Researcher: How can a nanobody grip a site that mixes a strand's polar backbone with hydrophobic and charged side chains? The target is a bacterial glycosyltransferase involved in cell wall biogenesis, possibly just one domain of it.

Target sequence: MHTNLDKIKLTVITPVFNGEAFIEGCLQNVIEQNCPFAEHLIVDGGSKDKTVKILEDYSKKHSHIRFISENDNGQSDAMNKGIKMAKGDIISFLNVDDIYSYSFSKNLK

Starting nanobody: QVQLVETGGGLVQAGGSLRLSCAASGRAISDLDVAWFRQAPGTEREFVALIFWEDETLYADSVKGRFVISRDNDKNMAYLQMNSLKSEDTAIYYCGARLADPAHITLNPEDYDYWGQGTQVTVSS

The two are predicted to dock like this:
């Protein structure tokens, strides 16, 4: 018997590279949506700044946040790997420097 | 504290198959994210395959559909089944491991803490 009591319906995917100036605001934007059926999946392209440290700290505090790291020089398929890891039926993309999440709320209804 | 030993390498004809094994000791393999990496002469160590939490898997595009990573928790072993081998697959294959972290998946060899000594795979034409 296989019982699924909670299902992720939406995966918000954020690609990032050297995004320490923006990533925290991006993470907070999704956190503040307070959607129990959403996950936030960050695809890190091998950041050399504090981006990964920030992601580590946030993912420990917020169970809806996951990230995949791959050293990427612009030729990697890390984005497709992120899509394959997505648990939601609906995929929404959020650029790391976007502050608006309007489509996120509509997709959950 | 975690020790890894690779076996199963050797010489094989193009189109052939090999199965690599990675024996873990010091910690249950179910507590680890386990990956295979490879290194050909004059290159950097590159990602091949990863098995992590609850047997989810990821593959490099160059091996997808030809290689299968798996593990046997009872034997504390991970495996890499390599099929349809090409001369480009010739390399030293390394088993790497890190304590499992379901929030952070990584394909970067520098994020792996435990390594075997490597096993040579040579694919002849």
């Amino acid at each position: 018997m296989h019982t699924n009591l909670d299902k992720i319906k939406l995966t918000v995917i954020t690609p990032v590279f050297n995004g320490e100036a923006f990533i925290e605001g991006c993470l907070q934007n999704v956190i503040e949506q307070n959607c129990p059926f959403a996950e936030h999946l960050i695809v890190d392209g091998g950041s050399k700044d504090k981006t990964v440290k920030i992601l580590e700290d946030y993912s420990k505090k917020h169970s809806h946040i996951r990230f995949i790291s791959e050293n990427d020089n612009g030729q990697s398929d890390a984005m497709n790997k992120g899509i394959k890891m997505a648990k939601g039926d609906i995929i929404s993309f959020l650029n790391v420097d976007d502050i608006y999440s309007y489509s996120f709320s509509k997709n959950l209804k | 504290q975690v020790q890894l030993v690779e076996t199963g390498g050797g010489l094989v004809q193009a189109g052939g198959s090999l199965r690599l094994s990675c024996a873990a000791s010091g910690r249950a393999i179910s507590d680890l994210d386990v990956a295979w990496f490879r290194q050909a002469p004059g290159t950097e160590r590159e990602f091949v395959a990863l098995i992590f939490w609850e047997d989810e898997t990821l593959y490099a595009d160059s091996v997808k559909g030809r290689f299968v990573i798996s593990r046997d928790n009872d034997k504390n072993m991970a495996y890499l089944q390599m099929n349809s081998l090409k001369s480009e697959d010739t390399a030293i294959y390394y088993c790497g491991a890190r304590l499992a972290d379901p929030a952070h998946i990584t394909l970067n060899p520098e994020d792996y803490d435990y390594w075997g000594q490597g096993t040579q795979v040579t694919v002849s034409s």

Modeller: All structures and binding outcomes here are computed predictions, not laboratory measurements. Numbering is sequential along each chain, without an antibody scheme. Initially, the binder's CDR3 loop runs along target Phe67 to Ser69, forming backbone hydrogen bonds, while its CDR2 loop reaches target Met85 on a helix.

Researcher: What happens if binder Trp53 goes to Glu and Ala103 to Gly?

Modeller: Trp53, in CDR2, has no steady contact, while Ala103, in CDR3, bonds backbone to backbone with target Phe67. Predicted binding is far weaker, and no reliable pose emerges. Glycine may loosen the loop, but the two effects cannot be separated.

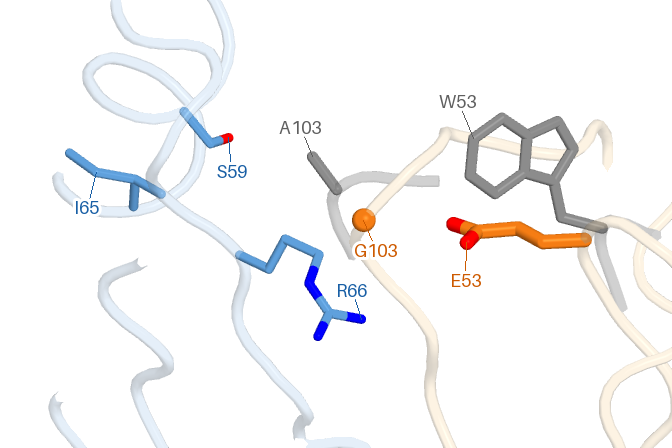
Trp53 to Glu and Ala103 to Gly, with old side chains gray, new ones orange, and target Ser59, Ile65 and Arg66 blue. Throughout, dashed lines are the polar contacts of just the one model drawn; the text counts only contacts that most of the models share.

Researcher: What about Ile105 to Leu with Leu107 to Asn, both in CDR3?

Modeller: Both bond to the target strand's backbone. Ile105 also rests against target Ile68 and Met85, and Leu107 against target Glu70 and Lys81. The predicted loss is large, with the binder's placement uncertain. Altered branching or added polarity could spoil the packing.

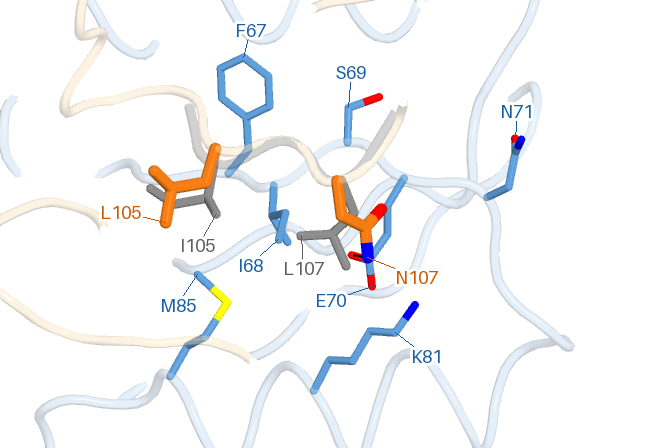
Ile105 to Leu and Leu107 to Asn, with target Ile68, Glu70, Lys81 and Met85.

Researcher: And Ile105 to Phe with Leu107 to Phe?

Modeller: These replace the same side chains between target strand and helix. The modelled interface deteriorates sharply, leaving no dependable pose. Hydrophobicity alone seems insufficient, and one or both rings may be too bulky.

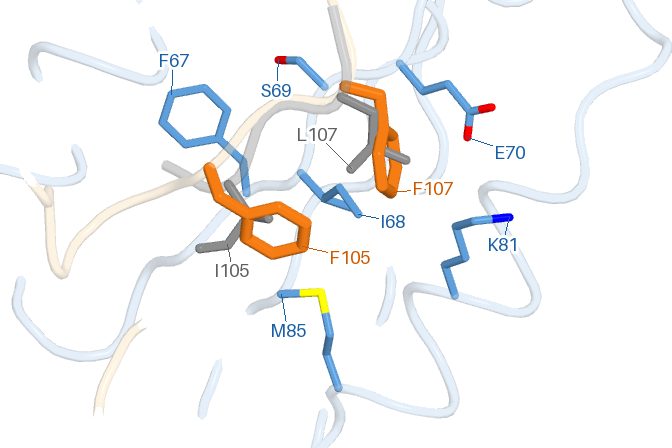
Ile105 to Phe and Leu107 to Phe, with target Ile68, Glu70, Lys81 and Met85.

Researcher: How does Leu107 to Met fare alone?

Modeller: Leu107 bonds to target Ser69 and lies against target Glu70 and Lys81. Predicted binding is stronger, making this candidate the incumbent, the design that further changes build on. Met107 keeps those contacts, although binder Asn108 loses packing with target Glu70 and a bond to target Asn71's backbone. Flexible methionine may fit better along the carbon stems of the charged side chains.

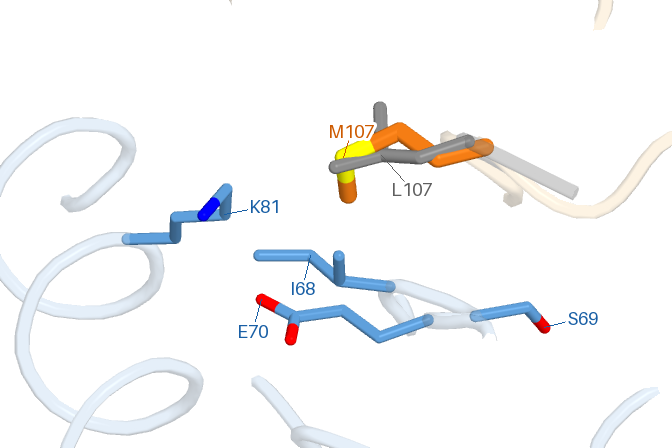
Leu107 to Met, with target Ile68, Ser69, Glu70 and Lys81.

Researcher: What comes of Ile105 to Leu with Asp111 to His?

Modeller: Ile105 contacts target Ile68 and Met85, while Asp111 only grazes target Ser69. A large predicted loss follows, without a trustworthy pose. Both candidates carrying Leu105 fare poorly, suggesting that isoleucine's strand-favoring branched shape matters, though neither isolates it.

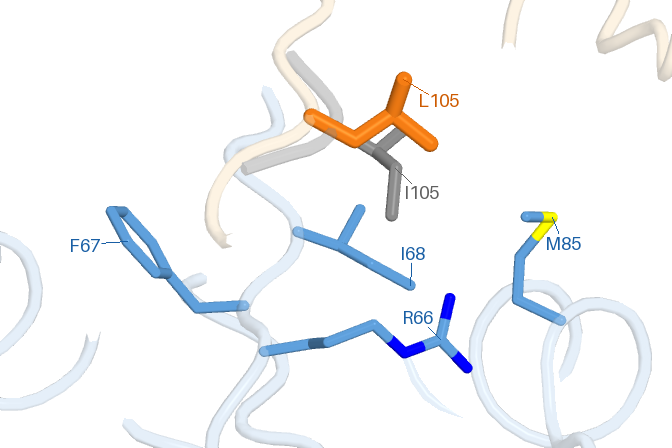
Ile105 to Leu, with target Phe67, Ile68 and Met85.

Researcher: Suppose Leu58 goes to Tyr and Ala103 to Trp?

Modeller: Leu58, in CDR2, leans on target Lys84 and Met85, and Ala103 bonds to target Phe67. Predicted binding is weaker. The pose shifts: Tyr58 retains target Met85, and Trp103 adds target Met1, His2, Ser59 and Arg66. However, binder Phe52 leaves target Met85 and binder Met107 leaves target Lys81, so the new contacts may come at the expense of helix packing.

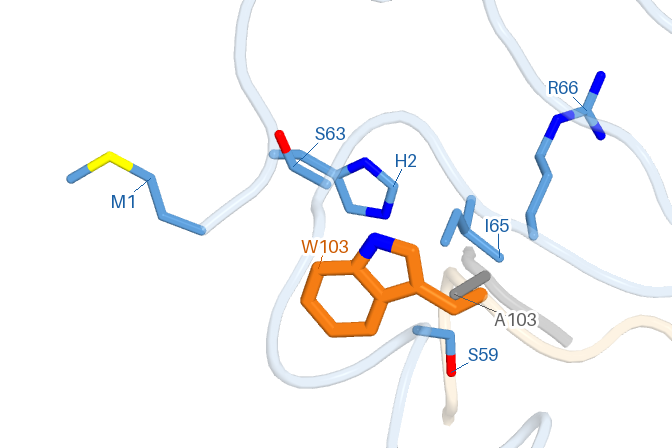
Ala103 to Trp, with target Met1, His2, Ser59 and Arg66.

Researcher: What about Trp53 to Leu and Thr57 to Gly in CDR2?

Modeller: In the incumbent they merely brush target Lys87 and Lys84, respectively. The modelled interface deteriorates. The binder sits differently, with Leu53 against target Met79 and Asn80 and Gly57 lacking a steady partner. The old residues may help shape the loop.

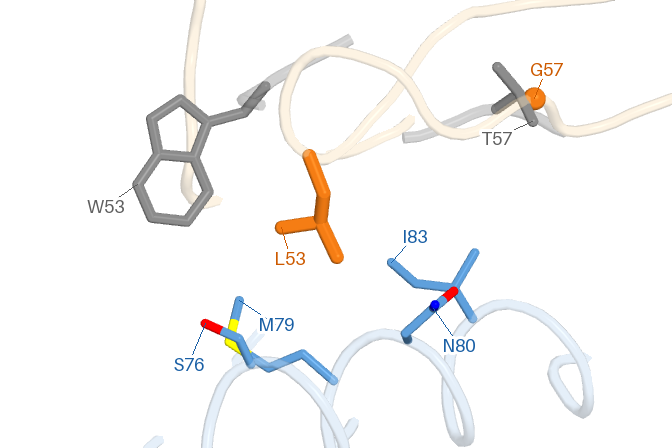
Trp53 to Leu and Thr57 to Gly, with target Met79 and Asn80.

Researcher: And Phe52 to Tyr with Thr106 to Ile?

Modeller: Phe52 rests on target Met85, and Thr106 skims target Ser69. Predicted binding is much weaker, and the pose is unresolved. A hydroxyl beside the methionine could be costly, but either change may be responsible.

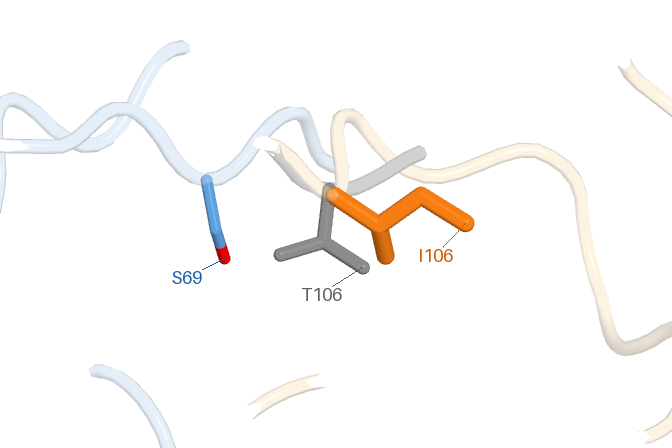
Thr106 to Ile, with target Ser69.

Researcher: What does Ala103 to Met do by itself?

Modeller: Alanine supplies just its backbone bond to target Phe67. The result is a predicted loss. The binder adopts another pose, where Met103 packs against target Phe93 and bonds to its backbone. The longer side chain may favor a competing site in this setting.

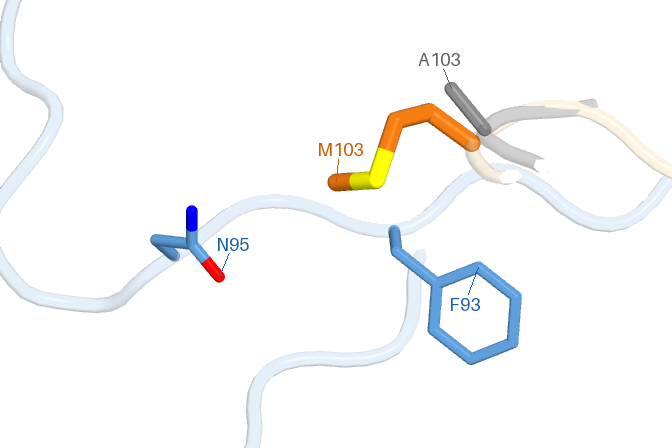
Ala103 to Met, with target Phe93 and Asn95.

Researcher: And Asp101 to Asn together with Ala103 to Met?

Modeller: Asp101, in CDR3, has no steady partner, and Ala103 has that bond to target Phe67. The modelled interface improves, and both changes enter the incumbent. Met103 keeps the bond and reaches target Ser59 and Ser63, while binder Met107 gains target Ile68 and binder Phe52 loses target Met85. Asn101 makes no steady contact, yet it alone distinguishes this candidate from the previous one. Removing the charge may help the loop accommodate methionine.

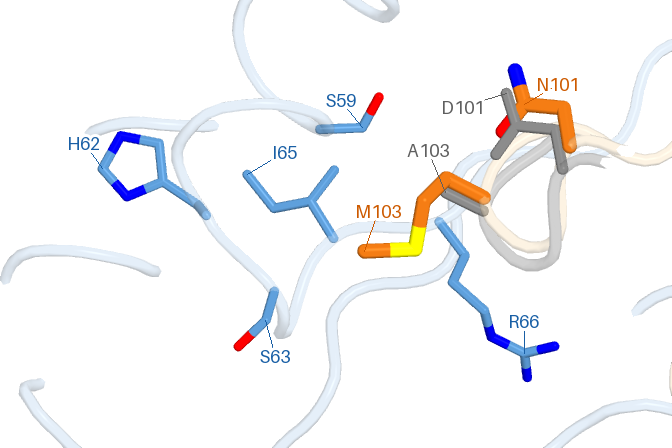
Asp101 to Asn and Ala103 to Met, with target Ser59, Ser63 and Arg66.

Researcher: How about Thr106 to Ser and Met107 to Asn?

Modeller: Thr106 hardly meets target Ser69, whereas Met107 nestles among target Ile68, Glu70 and Lys81. There is a large predicted loss and no settled pose. As with the earlier Asn107 candidate, a short polar amide probably suits this surface poorly, though again it has a companion change.

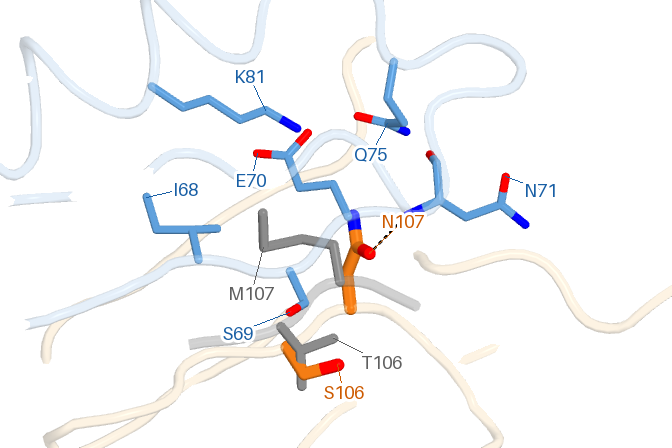
Thr106 to Ser and Met107 to Asn, with target Ile68, Ser69, Glu70 and Lys81.

Researcher: What follows from Trp53 to Thr with Met103 to Val?

Modeller: Trp53 has no steady contact, and Met103 touches target Ser59 and Ser63. Predicted binding becomes far weaker. Thr53 stays unengaged, while Val103 keeps the backbone bond and meets target Ser59 and Arg66. Binder Glu56 loses its salt bridge to target Lys87, and binder Glu110 its hydrogen bond to target Asn71, suggesting that the disturbance spreads.

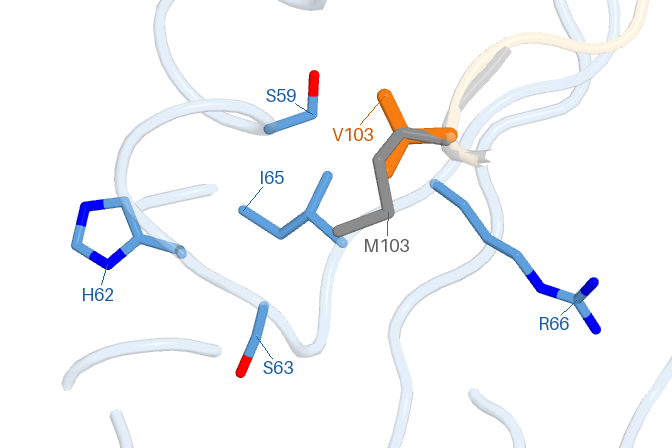
Met103 to Val, with target Ser59, Ser63 and Arg66.

Researcher: And Tyr59 to Gly with Asn108 to Val?

Modeller: Binder Tyr59 grazes target Lys81, while Asn108 lies against target Glu70 and hydrogen-bonds to target Asn71. This brings a predicted loss. In a different pose, Val108 meets target Ile8 and Ile90, and Gly59 has no steady contact. Valine's side chain cannot hydrogen-bond, which may contribute to the move.

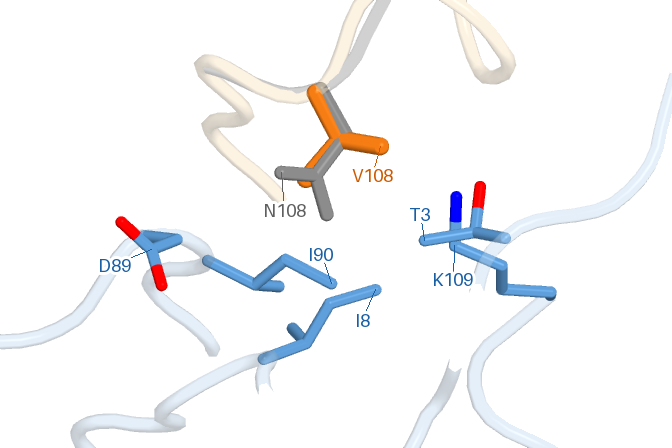
Asn108 to Val, with target Ile8 and Ile90.

Researcher: What if Leu58 goes to Phe and Ile105 to Asp?

Modeller: Both touch target Met85, and Leu58 also reaches target Lys81. The modelled interface deteriorates greatly, with no convincing placement. Burying a carboxylate beside methionine is a plausible cause, although the new ring could also interfere.

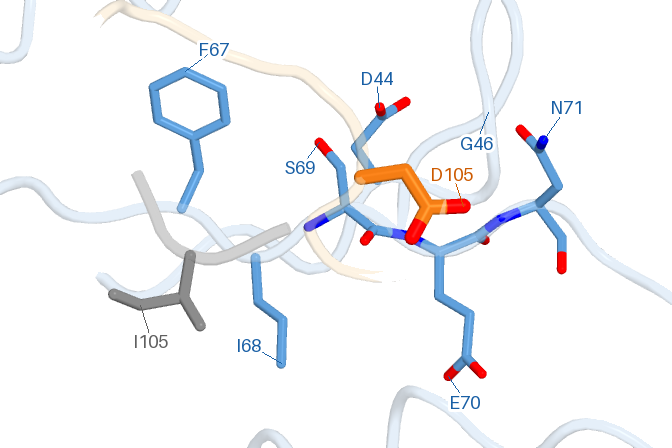
Ile105 to Asp, with target Phe67, Ile68 and Ser69.

Researcher: What about Ile105 to Gly with Glu110 to Gln?

Modeller: Ile105 holds the target strand and Met85, while Glu110, in CDR3, forms a salt bridge with target Lys48 and a hydrogen bond with target Asn71. Predicted binding is far weaker, and the pose is uncertain. Losing the hydrophobic side chain, the charge or both could explain it.

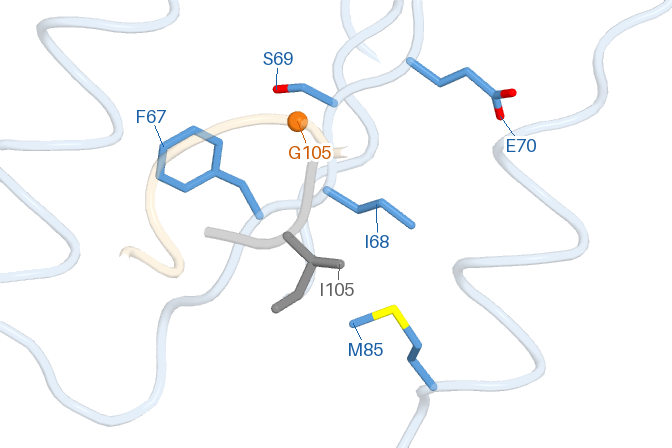
Ile105 to Gly, with target Phe67, Ile68, Ser69 and Met85.

Researcher: And Glu56 to Tyr alone?

Modeller: Glu56, in CDR2, pairs with target Lys87. This single change causes a large predicted loss. With no reliable pose, it is unclear whether the missing charge or the added bulk matters more.

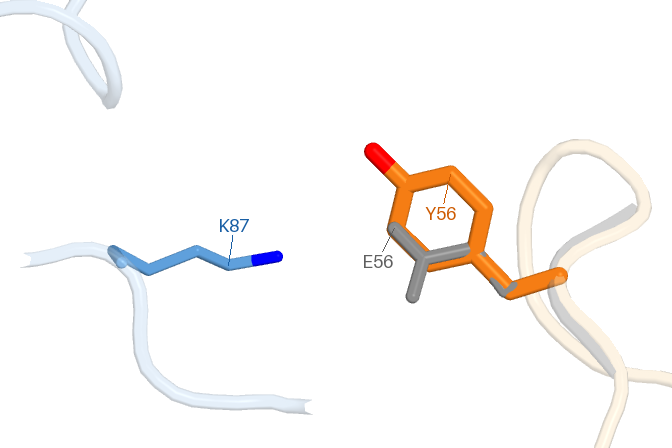
Glu56 to Tyr, with target Lys87.

Researcher: How does Phe52 to Leu with Trp53 to Glu fare?

Modeller: Neither aromatic residue steadily contacts the target in the incumbent. Predicted binding is far stronger, and this candidate becomes the incumbent. Leu52 and binder Glu56 now meet target Met85, binder Leu58 regains target Lys84, and binder Ile105 regains target Ile68. Glu53 has no steady partner, and the salt bridges to target Lys87 and Lys48 disappear, so neither looks essential. Smaller side chains may let CDR2 settle against the helix, but neither change can take sole credit.

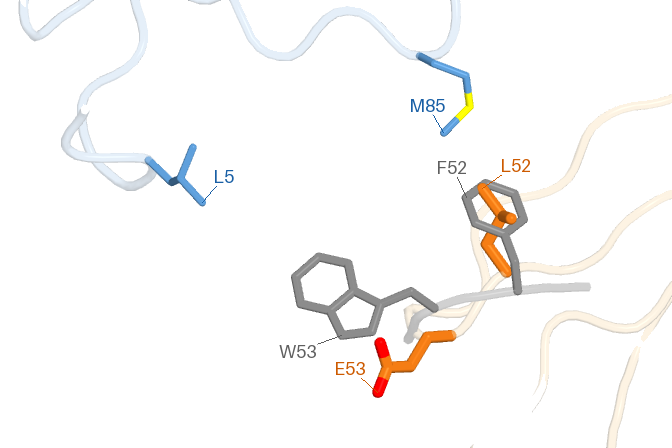
Phe52 to Leu and Trp53 to Glu, with target Leu5 and Met85.

Researcher: Which design is best overall?

Modeller: This incumbent, which carries Phe52 to Leu, Trp53 to Glu, Asp101 to Asn, Ala103 to Met and Leu107 to Met. Its interface is confidently modelled, and its predicted binding is far stronger than the starting nanobody's.

Final sequence: QVQLVETGGGLVQAGGSLRLSCAASGRAISDLDVAWFRQAPGTEREFVALILEEDETLYADSVKGRFVISRDNDKNMAYLQMNSLKSEDTAIYYCGARLANPMHITMNPEDYDYWGQGTQVTVSS

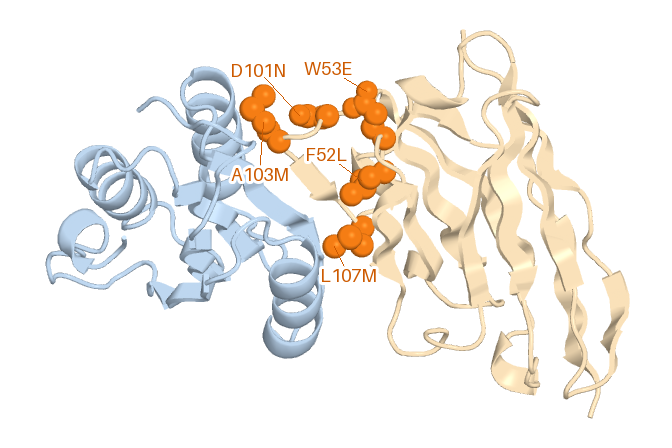
The final complex, with the target pale blue, the binder pale orange and the changed side chains as orange spheres.

Researcher: What does this target want from a binder?

Modeller: The predictions favor backbone pairing of binder positions 103, 105 and 107 with target Phe67 and Ser69. Binder His104 adds a hydrogen bond to target Ser69, and polar Asn108 and Glu110 bond to target Asn71. The preferred binder side chains are isoleucine at 105, flexible methionine at 107, and methionine at 103 when Asn101 accompanies it. In CDR2, the predictions favor Leu52, Glu56 and Leu58 gathered around target Met85, with Glu53 alongside.

They disfavor tyrosine at binder position 56 and, on the evidence of paired changes only, replacing Ile105 or putting asparagine or phenylalanine at 107, tyrosine at 52 or valine at 108. Extra contacts seem of little use when they draw the binder away from this strand and helix.